# Mutating a nanobody against a DUF503 protein

The target is a DUF503 domain-containing protein from Planctomycetota.

Target sequence: MVVGILRIKLLLRGCHSLKEKRRILRSLKDQIRGKFGVSVAETDSQDSWQTAEIGVAVVGSESPFVYDVLTTISNFTRLFRGAEVCDCRTEVVEPEPD

Starting nanobody sequence: QVQLVESGGGLVQAGGSLRLSCAASGRTSSIKAMGWFRRAPGKEREFVATIAFSLDIPFYTDSVKGRFTISRDHAKNTVSLQMNSLRPEDTAVYYCAAARSQYGVDREENYDYWGQGTRVTVSA

This is the structural model for those sequences.
Amino acid sequence: MVVGILRIKLLLRGCHSLKEKRRILRSLKDQIRGKFGVSVAETDSQDSWQTAEIGVAVVGSESPFVYDVLTTISNFTRLFRGAEVCDCRTEVVEPEPD
Amino acid sequence: QVQLVESGGGLVQAGGSLRLSCAASGRTSSIKAMGWFRRAPGKEREFVATIAFSLDIPFYTDSVKGRFTISRDHAKNTVSLQMNSLRPEDTAVYYCAAARSQYGVDREENYDYWGQGTRVTVSA
């Protein structure tokens, strides 16, 4: 079993309110979930409307496939309108067998 | 050593279609993504479309979504760009590019190999 984690820091250029921030992030999260079938959440507790962080988690059988899925999601997010990716961090872990 | 050769450019009227092709030759087994960038007169080269090989997932810049389709010929390490509903602003030299990594497919600095370019002109 392999667990993949992707952390994406975003700049929301042109965002002027927390309400607008929530709309943009909901759209992004819904699209990632719909296209890739993965777990997505906001992982940032700041109340700034111009920055955000989202986390993605995926479970798979093999590390190369999990890396490919997370890389694909990072590419998709870079091309999403309404947010600019400032940083992406990928971690893939293989829990020790019992 | 990878060499990329583009073909299919030309002159077309607005609303028309063209199909670009890019053939990769040489030591192509390390290629993880192939795609297209373009340079319009007086502008910097910009991302158009790329297909990432691991999952055969296409990526497009916003201005071409729904009009352009990138596809891959698995047998020959060839990618094609079907360009429909062409507009005068699509006029550019189109460059094929290949990368040994699929990270940041929209960033030209991540591409290791480049073709010479093929000119596409869309008249009003």
């Amino acid at each position: 079993m392999v667990v993949g984690i992707l952390r994406i820091k975003l700049l929301l250029r042109g965002c002027h309110s927390l309400k607008e921030k929530r709309r943009i992030l909901r759209s992004l999260k819904d699209q990632i979930r719909g296209k890739f079938g993965v777990s997505v959440a906001e992982t940032d507790s700041q109340d700034s409307w111009q920055t955000a962080e989202i986390g993605v988690a995926v479970v798979g059988s093999e590390s190369p496939f999990v890396y490919d899925v997370l890389t694909t999601i990072s590419n998709f997010t870079r091309l999403f309108r309404g947010a600019e990716v400032c940083d992406c961090r990928t971690e893939v872990v293989e829990p020790e067998p019992d | 050593q990878v060499q990329l050769v583009e073909s299919g450019g030309g002159l077309v009227q607005a609303g028309g279609s063209l199909r670009l092709s890019c053939a990769a030759s040489g030591r192509t087994s390390s290629i993880k993504a192939m795609g297209w960038f373009r340079r319009a007169p007086g502008k910097e080269r910009e991302f158009v479309a790329t297909i990432a090989f691991s999952l055969d997932i296409p990526f497009y810049t916003d201005s071409v979504k729904g009009r352009f389709t990138i596809s891959r010929d698995h047998a020959k390490n060839t990618v094609s760009l079907q360009m429909n509903s062409l507009r005068p602003e699509d006029t550019a030299v189109y460059y094929c590019a290949a990368a040994r990594s699929q990270y940041g497919v929209d960033r030209e600095e991540n591409y290791d190999y480049w073709g010479q370019g093929t000119r596409v002109t869309v008249s009003a």

Every structure and binding effect described here is predicted by computer, not measured.

## Tyrosine in place of Ser54, histidine in place of Phe59

Q: The starting nanobody is the first template. In its CDR2 loop, Ser54 touches target Asp68, and Phe59 lies against target Thr72, Asn75, Phe76 and Leu79. What's the verdict on tyrosine at 54 with histidine at 59?

A: Unfavourable, with weaker predicted binding, so the template stays. The mutant cannot be placed reliably on the target. Histidine may be too polar for this largely hydrophobic patch, or tyrosine too bulky, but their effects cannot be separated.

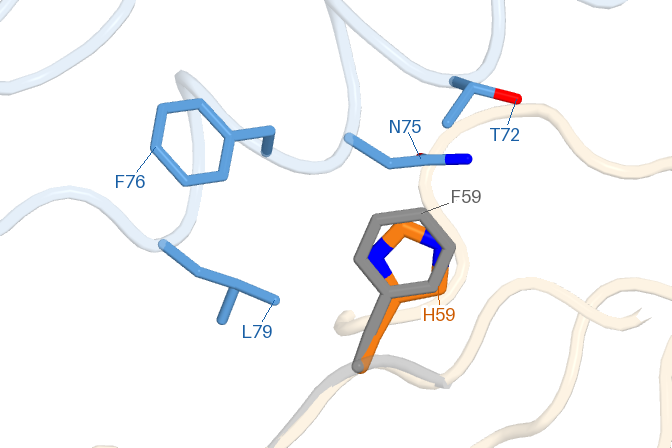
Histidine (orange) in place of Phe59 (gray), overlaid on the template's pose, with target Thr72, Asn75, Phe76 and Leu79 (blue). In every panel, a dashed line is a polar contact in that particular model; the text counts only contacts that most of the models share.

## Tyrosine in place of Gly104

Q: Gly104, in CDR3, hydrogen-bonds through its backbone to target Asn75. Does tyrosine here leave affinity intact?

A: Predicted affinity actually increases, and this mutant becomes the template. Tyr104 keeps the backbone bond and rests against target Arg78, probably supplying surface that glycine lacks. Binder Asp106 also gains a salt bridge to that arginine, and binder Lys65 a hydrogen bond to the backbone of target Leu79.

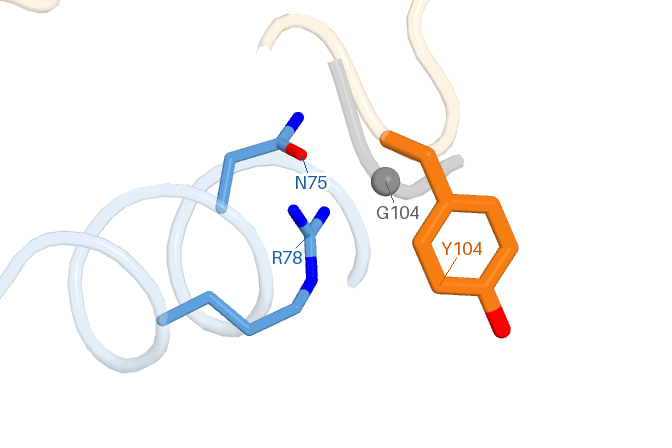
Tyrosine in place of Gly104, with target Asn75 and Arg78.

## Asparagine in place of Tyr103

Q: Tyr103, in CDR3, leans on target Thr71. Is asparagine in its place deleterious to binding?

A: Yes, it is predicted to be deleterious, and it is dropped. No dependable bound structure emerges. A small polar amide may be a poor partner for the threonine's methyl group.

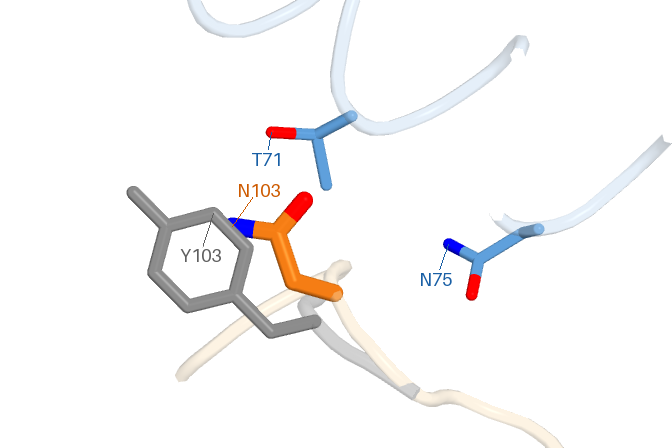
Asparagine in place of Tyr103, overlaid on the template's pose, with target Thr71 and Asn75.

## Serine in place of Val105

Q: Val105, in CDR3, sits against target Asn75 and forms a backbone hydrogen bond to it. Does serine here favour or disfavour binding?

A: It strongly disfavours predicted binding, so valine stays. The mutant's position on the target is uncertain. Serine could offer the same backbone bond, which suggests that valine's nonpolar, branched side chain matters for packing or loop shape.

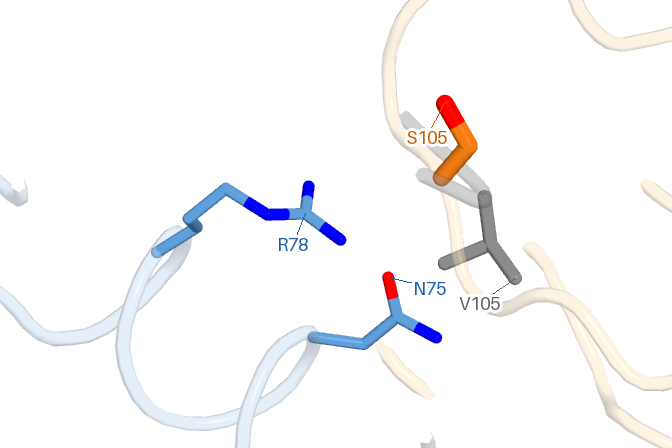
Serine in place of Val105, overlaid on the template's pose, with target Asn75 and Arg78.

## Valine in place of Tyr103

Q: The template still has Tyr103 against target Thr71. Is valine here something I'd regret ordering?

A: Not really; predicted binding is about the same, and the template keeps tyrosine. Val103 also touches target Thr71. Set beside the asparagine result, this suggests that the position needs some nonpolar surface but not a ring.

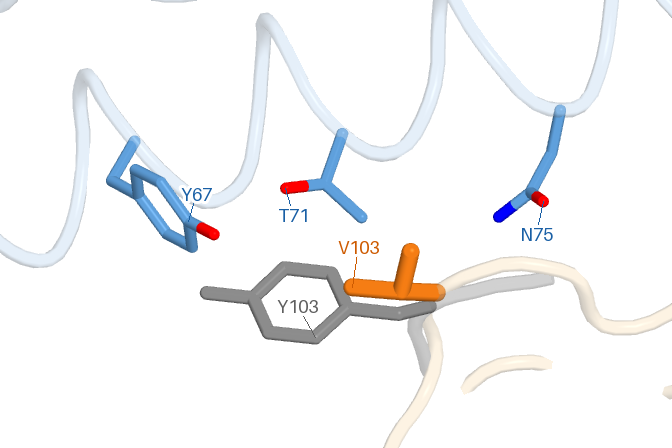
Valine in place of Tyr103, with target Tyr67, Thr71 and Asn75.

## Histidine in place of Ser54, lysine in place of Gln102

Q: Binder Ser54 touches target Asp68. Gln102, in CDR3, hydrogen-bonds to that aspartate and, through its backbone, to target Asn75. Can a mutant with histidine at 54 and lysine at 102 out-bind the template?

A: No, it is predicted to fall far short, and it is set aside. There is no trustworthy complex to inspect, and neither mutation can be blamed alone. Offering positive charge near an aspartate is apparently not enough.

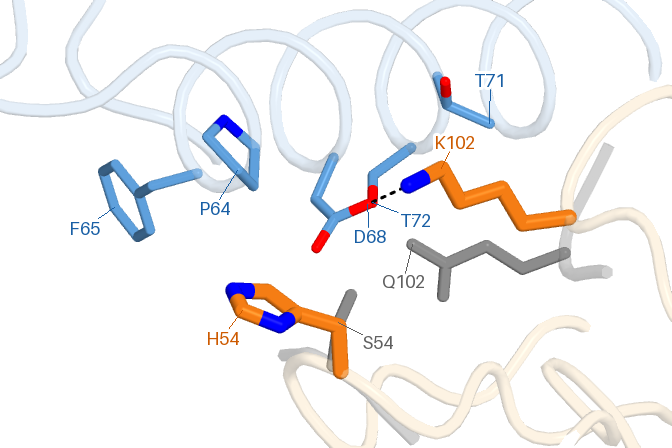
Lysine in place of Gln102 and histidine in place of Ser54, with target Pro64, Phe65, Asp68, Thr71 and Thr72.

## Lysine in place of Ser54

Q: Binder Ser54 remains beside target Asp68. What's the verdict on lysine here as a single mutation?

A: Very unfavourable, with much weaker predicted binding, so the template is unchanged. No clear binding mode is found. Lysine could in principle pair with the aspartate, but every mutant with a large residue at 54 has fared worse, which suggests limited room.

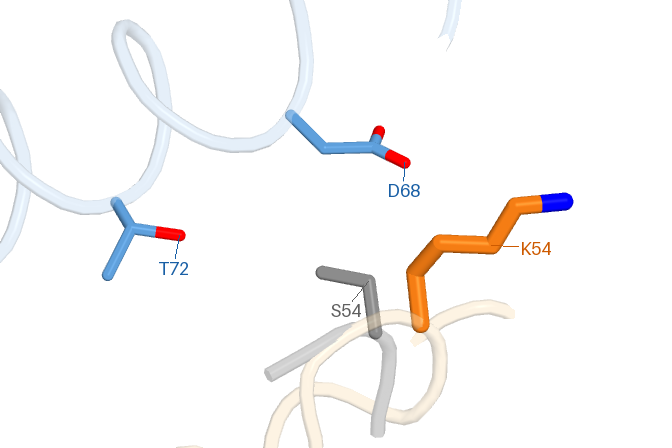
Lysine in place of Ser54, with target Asp68 and Thr72.

## Valine in place of Ser54

Q: The contact that Ser54 makes is confined to target Asp68. Does valine in its place leave affinity intact?

A: Computed affinity in fact rises, making this the new template. Val54 touches target Phe65, Asp68, Val69 and Thr72, so a compact hydrophobic group seems to fit where larger ones may not. Binder Lys32, in CDR1, gains a salt bridge to target Asp68. Binder Leu55 trades target Val69 and Thr72 for target Phe36, and framework Phe47 loses touch with target Leu79.

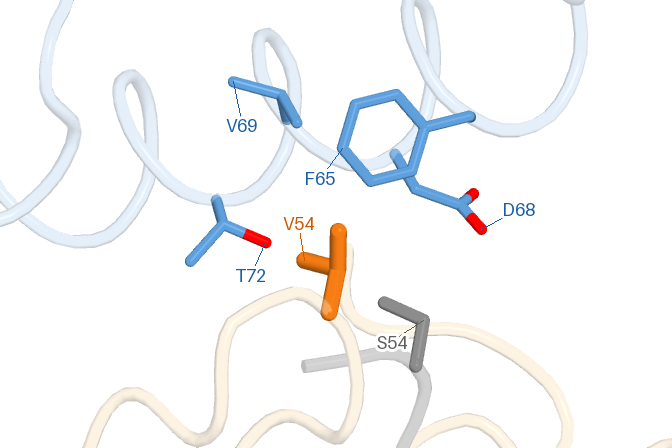
Valine in place of Ser54, with target Phe65, Asp68, Val69 and Thr72.

## Aspartate in place of Leu55

Q: Leu55, in CDR2, now rests against target Phe36. Is aspartate here deleterious to binding?

A: Yes, severely so in the prediction, and leucine is kept. The bound arrangement is unresolved. A likely reason is the cost of stripping water from a carboxylate to set it against a hydrophobic surface.

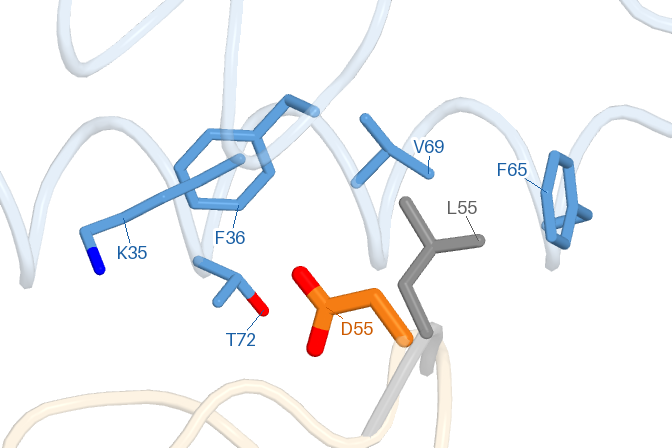
Aspartate in place of Leu55, overlaid on the template's pose, with target Lys35, Phe36, Phe65, Val69 and Thr72.

## Valine in place of Ile57, glutamate in place of Asp106

Q: Ile57, in CDR2, contacts target Phe36 and Thr72. Asp106, in CDR3, forms a salt bridge with target Arg78 and touches target Leu79. Do valine at 57 and glutamate at 106 together favour or disfavour binding?

A: They heavily disfavour modelled binding, and neither is kept. Both new residues retain the old partners. Elsewhere, binder Leu55 leaves target Phe36, and a backbone bond to target Asn75 shifts from binder residue 103 to 104. These small changes do not explain so large a loss.

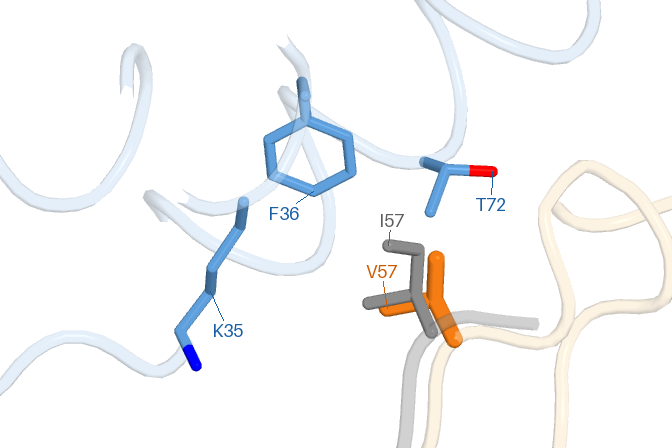
Valine in place of Ile57, with target Lys35, Phe36 and Thr72.

## Glycine in place of Tyr104

Q: Binder Tyr104 lies against target Arg78. Would I regret ordering a return to glycine?

A: Probably; predicted binding gets worse, so tyrosine stays. Gly104 makes a backbone bond to target Asn75, but the ring contact disappears, as does the salt bridge from binder Asp106 to target Arg78. That bridge arrives and leaves with the tyrosine, so the ring may help position the arginine.

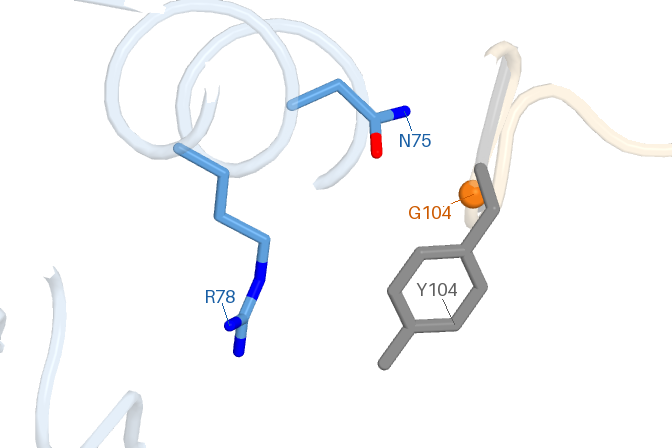
Glycine in place of Tyr104, with target Asn75 and Arg78.

## Phenylalanine in place of Val105

Q: Binder Val105 meets target Asn75 through both packing and a backbone hydrogen bond. Can the phenylalanine mutant out-bind the template?

A: No, its computed binding falls far short, and valine remains. Phe105 still touches target Asn75 but loses the backbone bond, and binder Asp106 loses its salt bridge to target Arg78. The ring probably displaces the loop. With serine also faring badly, both size and nonpolar character seem to matter.

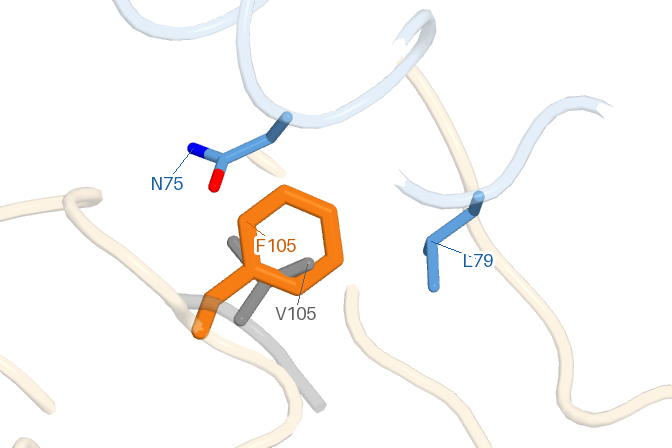
Phenylalanine in place of Val105, with target Asn75 and Leu79.

## Phenylalanine in place of Ile57, valine in place of Tyr103

Q: Binder Ile57 touches target Phe36 and Thr72, while binder Tyr103 touches target Thr71 and makes a backbone bond to target Asn75. What's the verdict on phenylalanine at 57 with valine at 103?

A: Favourable: predicted binding improves, and both mutations enter the template. Phe57 keeps isoleucine's partners and also reaches target Lys35 and Phe76, while Val103 keeps only the backbone bond. Binder Val54 loses target Thr72, and binder Leu55 loses target Phe36. Valine at 103 was neutral on an earlier template, so the gain probably comes from the new ring settling among the target's aromatic residues.

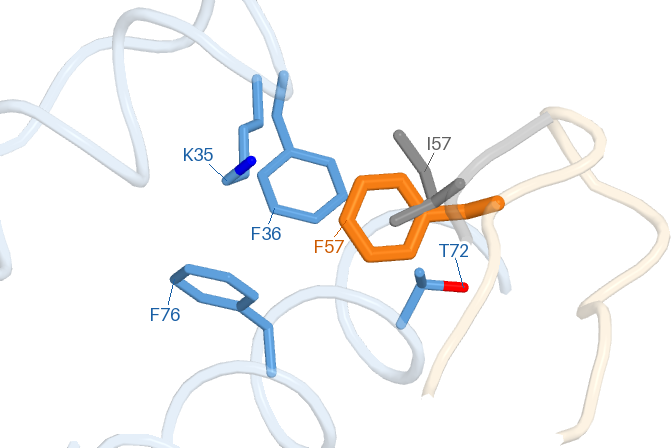
Phenylalanine in place of Ile57, with target Lys35, Phe36, Thr72 and Phe76.

## Phenylalanine in place of Tyr104

Q: Binder Tyr104 still rests on target Arg78. Does phenylalanine, which lacks the hydroxyl, leave affinity intact?

A: Yes, predicted affinity is essentially intact, and the template retains tyrosine. Phe104 makes the same contact, although binder Gln102 loses a hydrogen bond to target Asp68. The ring appears to be the useful part of residue 104.

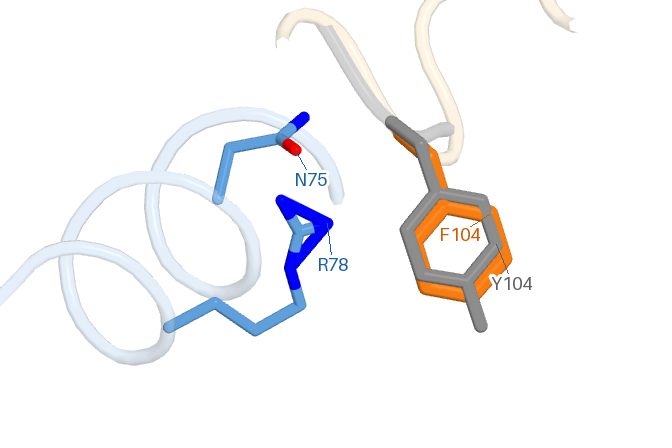
Phenylalanine in place of Tyr104, with target Asn75 and Arg78.

## Tryptophan in place of Phe57, aspartate in place of Arg107

Q: Binder Phe57 sits among target Lys35, Phe36, Thr72 and Phe76. Arg107, in CDR3, lies near the similarly charged target Arg78. Is tryptophan at 57 with aspartate at 107 deleterious to binding?

A: Yes, the pair is predicted to be highly deleterious and is dropped. Trp57 misses target Phe76, Asp107 finds no lasting partner on the target, and binder Gln102 loses a hydrogen bond to target Asp68. Tryptophan may be too large, or the arginine may support its own loop. Any relief of charge repulsion fails to compensate.

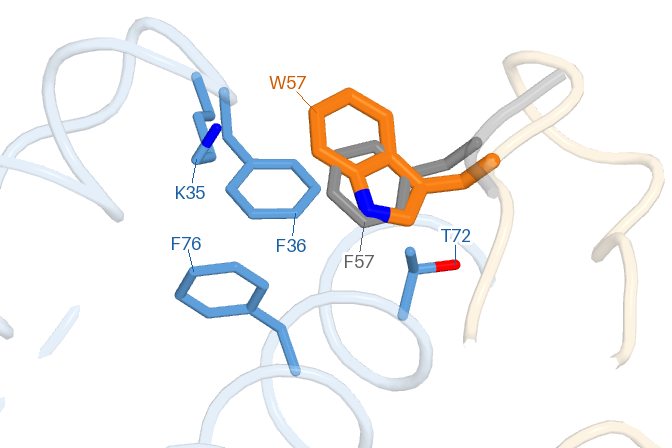
Tryptophan in place of Phe57, with target Lys35, Phe36, Thr72 and Phe76.

## Leucine in place of Gln102

Q: Binder Gln102 hydrogen-bonds to target Asp68 and Thr72, touches target Thr71, and makes a backbone bond to target Asn75. Does leucine here favour or disfavour binding?

A: It favours predicted binding and joins the template. Leu102 gives up the side-chain hydrogen bonds, lies against target Asp68 and Thr71, and keeps the backbone bond. Binder Tyr104 also regains its backbone bond to target Asn75. Glutamine's bonds may do little more than replace those it makes with water, whereas burying leucine could bring a net gain.

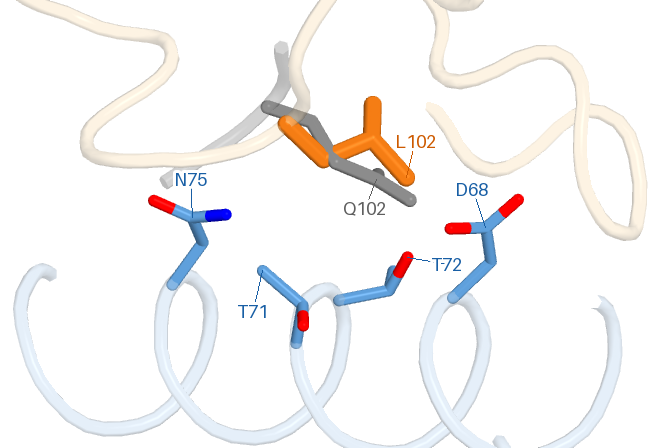
Leucine in place of Gln102, with target Asp68, Thr71, Thr72 and Asn75.

## Isoleucine in place of Leu102

Q: Binder Leu102 covers target Asp68 and Thr71, with its backbone bonded to target Asn75. Is isoleucine something I'd regret ordering?

A: Not really; expected binding hardly changes, and leucine stays. Ile102 has the same partners, while a backbone bond to target Asn75 moves from binder Tyr104 to Val103. Nonpolar bulk seems to matter more here than where the side chain branches.

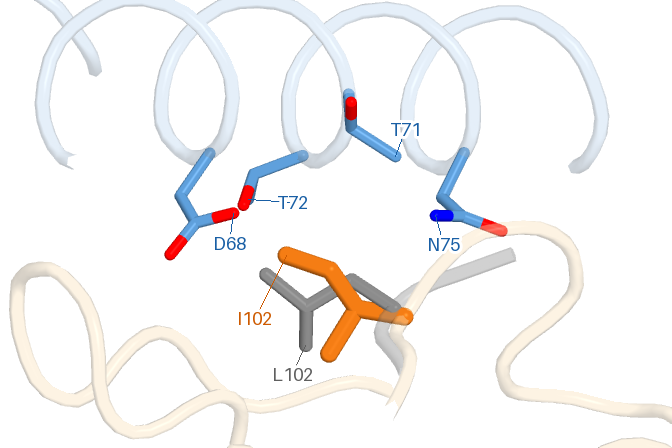
Isoleucine in place of Leu102, with target Asp68, Thr71, Thr72 and Asn75.

## The resulting design

The best design overall has valine in place of Ser54, phenylalanine in place of Ile57, leucine in place of Gln102, valine in place of Tyr103 and tyrosine in place of Gly104. It is predicted to bind far better than the start, and its interface is modelled with confidence.

Final sequence: QVQLVESGGGLVQAGGSLRLSCAASGRTSSIKAMGWFRRAPGKEREFVATIAFVLDFPFYTDSVKGRFTISRDHAKNTVSLQMNSLRPEDTAVYYCAAARSLVYVDREENYDYWGQGTRVTVSA

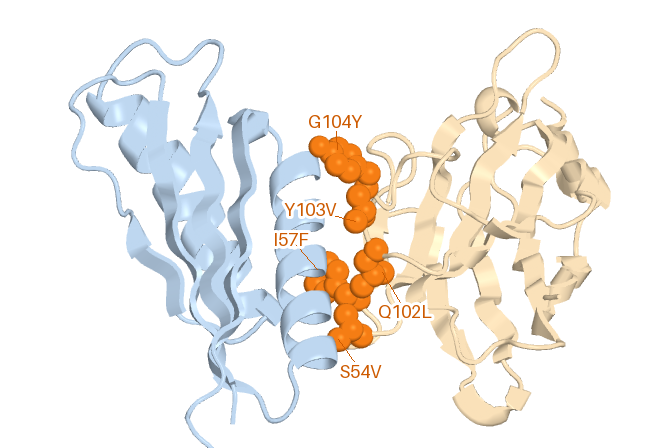
The whole final complex, with the target pale blue, the binder pale orange and the side chains that differ from the start as orange spheres.

## What this target wants from a binder

The predictions favour well-sized hydrophobic side chains against the target's helices. In CDR2, that means a compact valine at 54 and leucine at 55, both meeting target Phe65 and Val69. Phenylalanines at 57 and 59 together cover target Phe36, Thr72, Phe76 and Leu79.

In CDR3, they favour leucine or isoleucine at 102, valine or tyrosine at 103, an aromatic ring at 104 against target Arg78, and valine at 105. This loop's backbone hydrogen-bonds to target Asn75, and binder Asp106 touches target Leu79. Salt bridges from binder Lys32 to target Asp68 and from binder Asp62 to target Arg81 complete the modelled interface, though no mutant tests them directly.

The predictions argue against large residues at 54, negative charge at 55, asparagine at 103, glycine at 104, and a small polar or bulky aromatic residue at 105. Valine or tryptophan at 57, histidine at 59, lysine at 102, glutamate at 106 and aspartate at 107 also call for caution, but each appears only in a double mutant, so its own cost is unknown.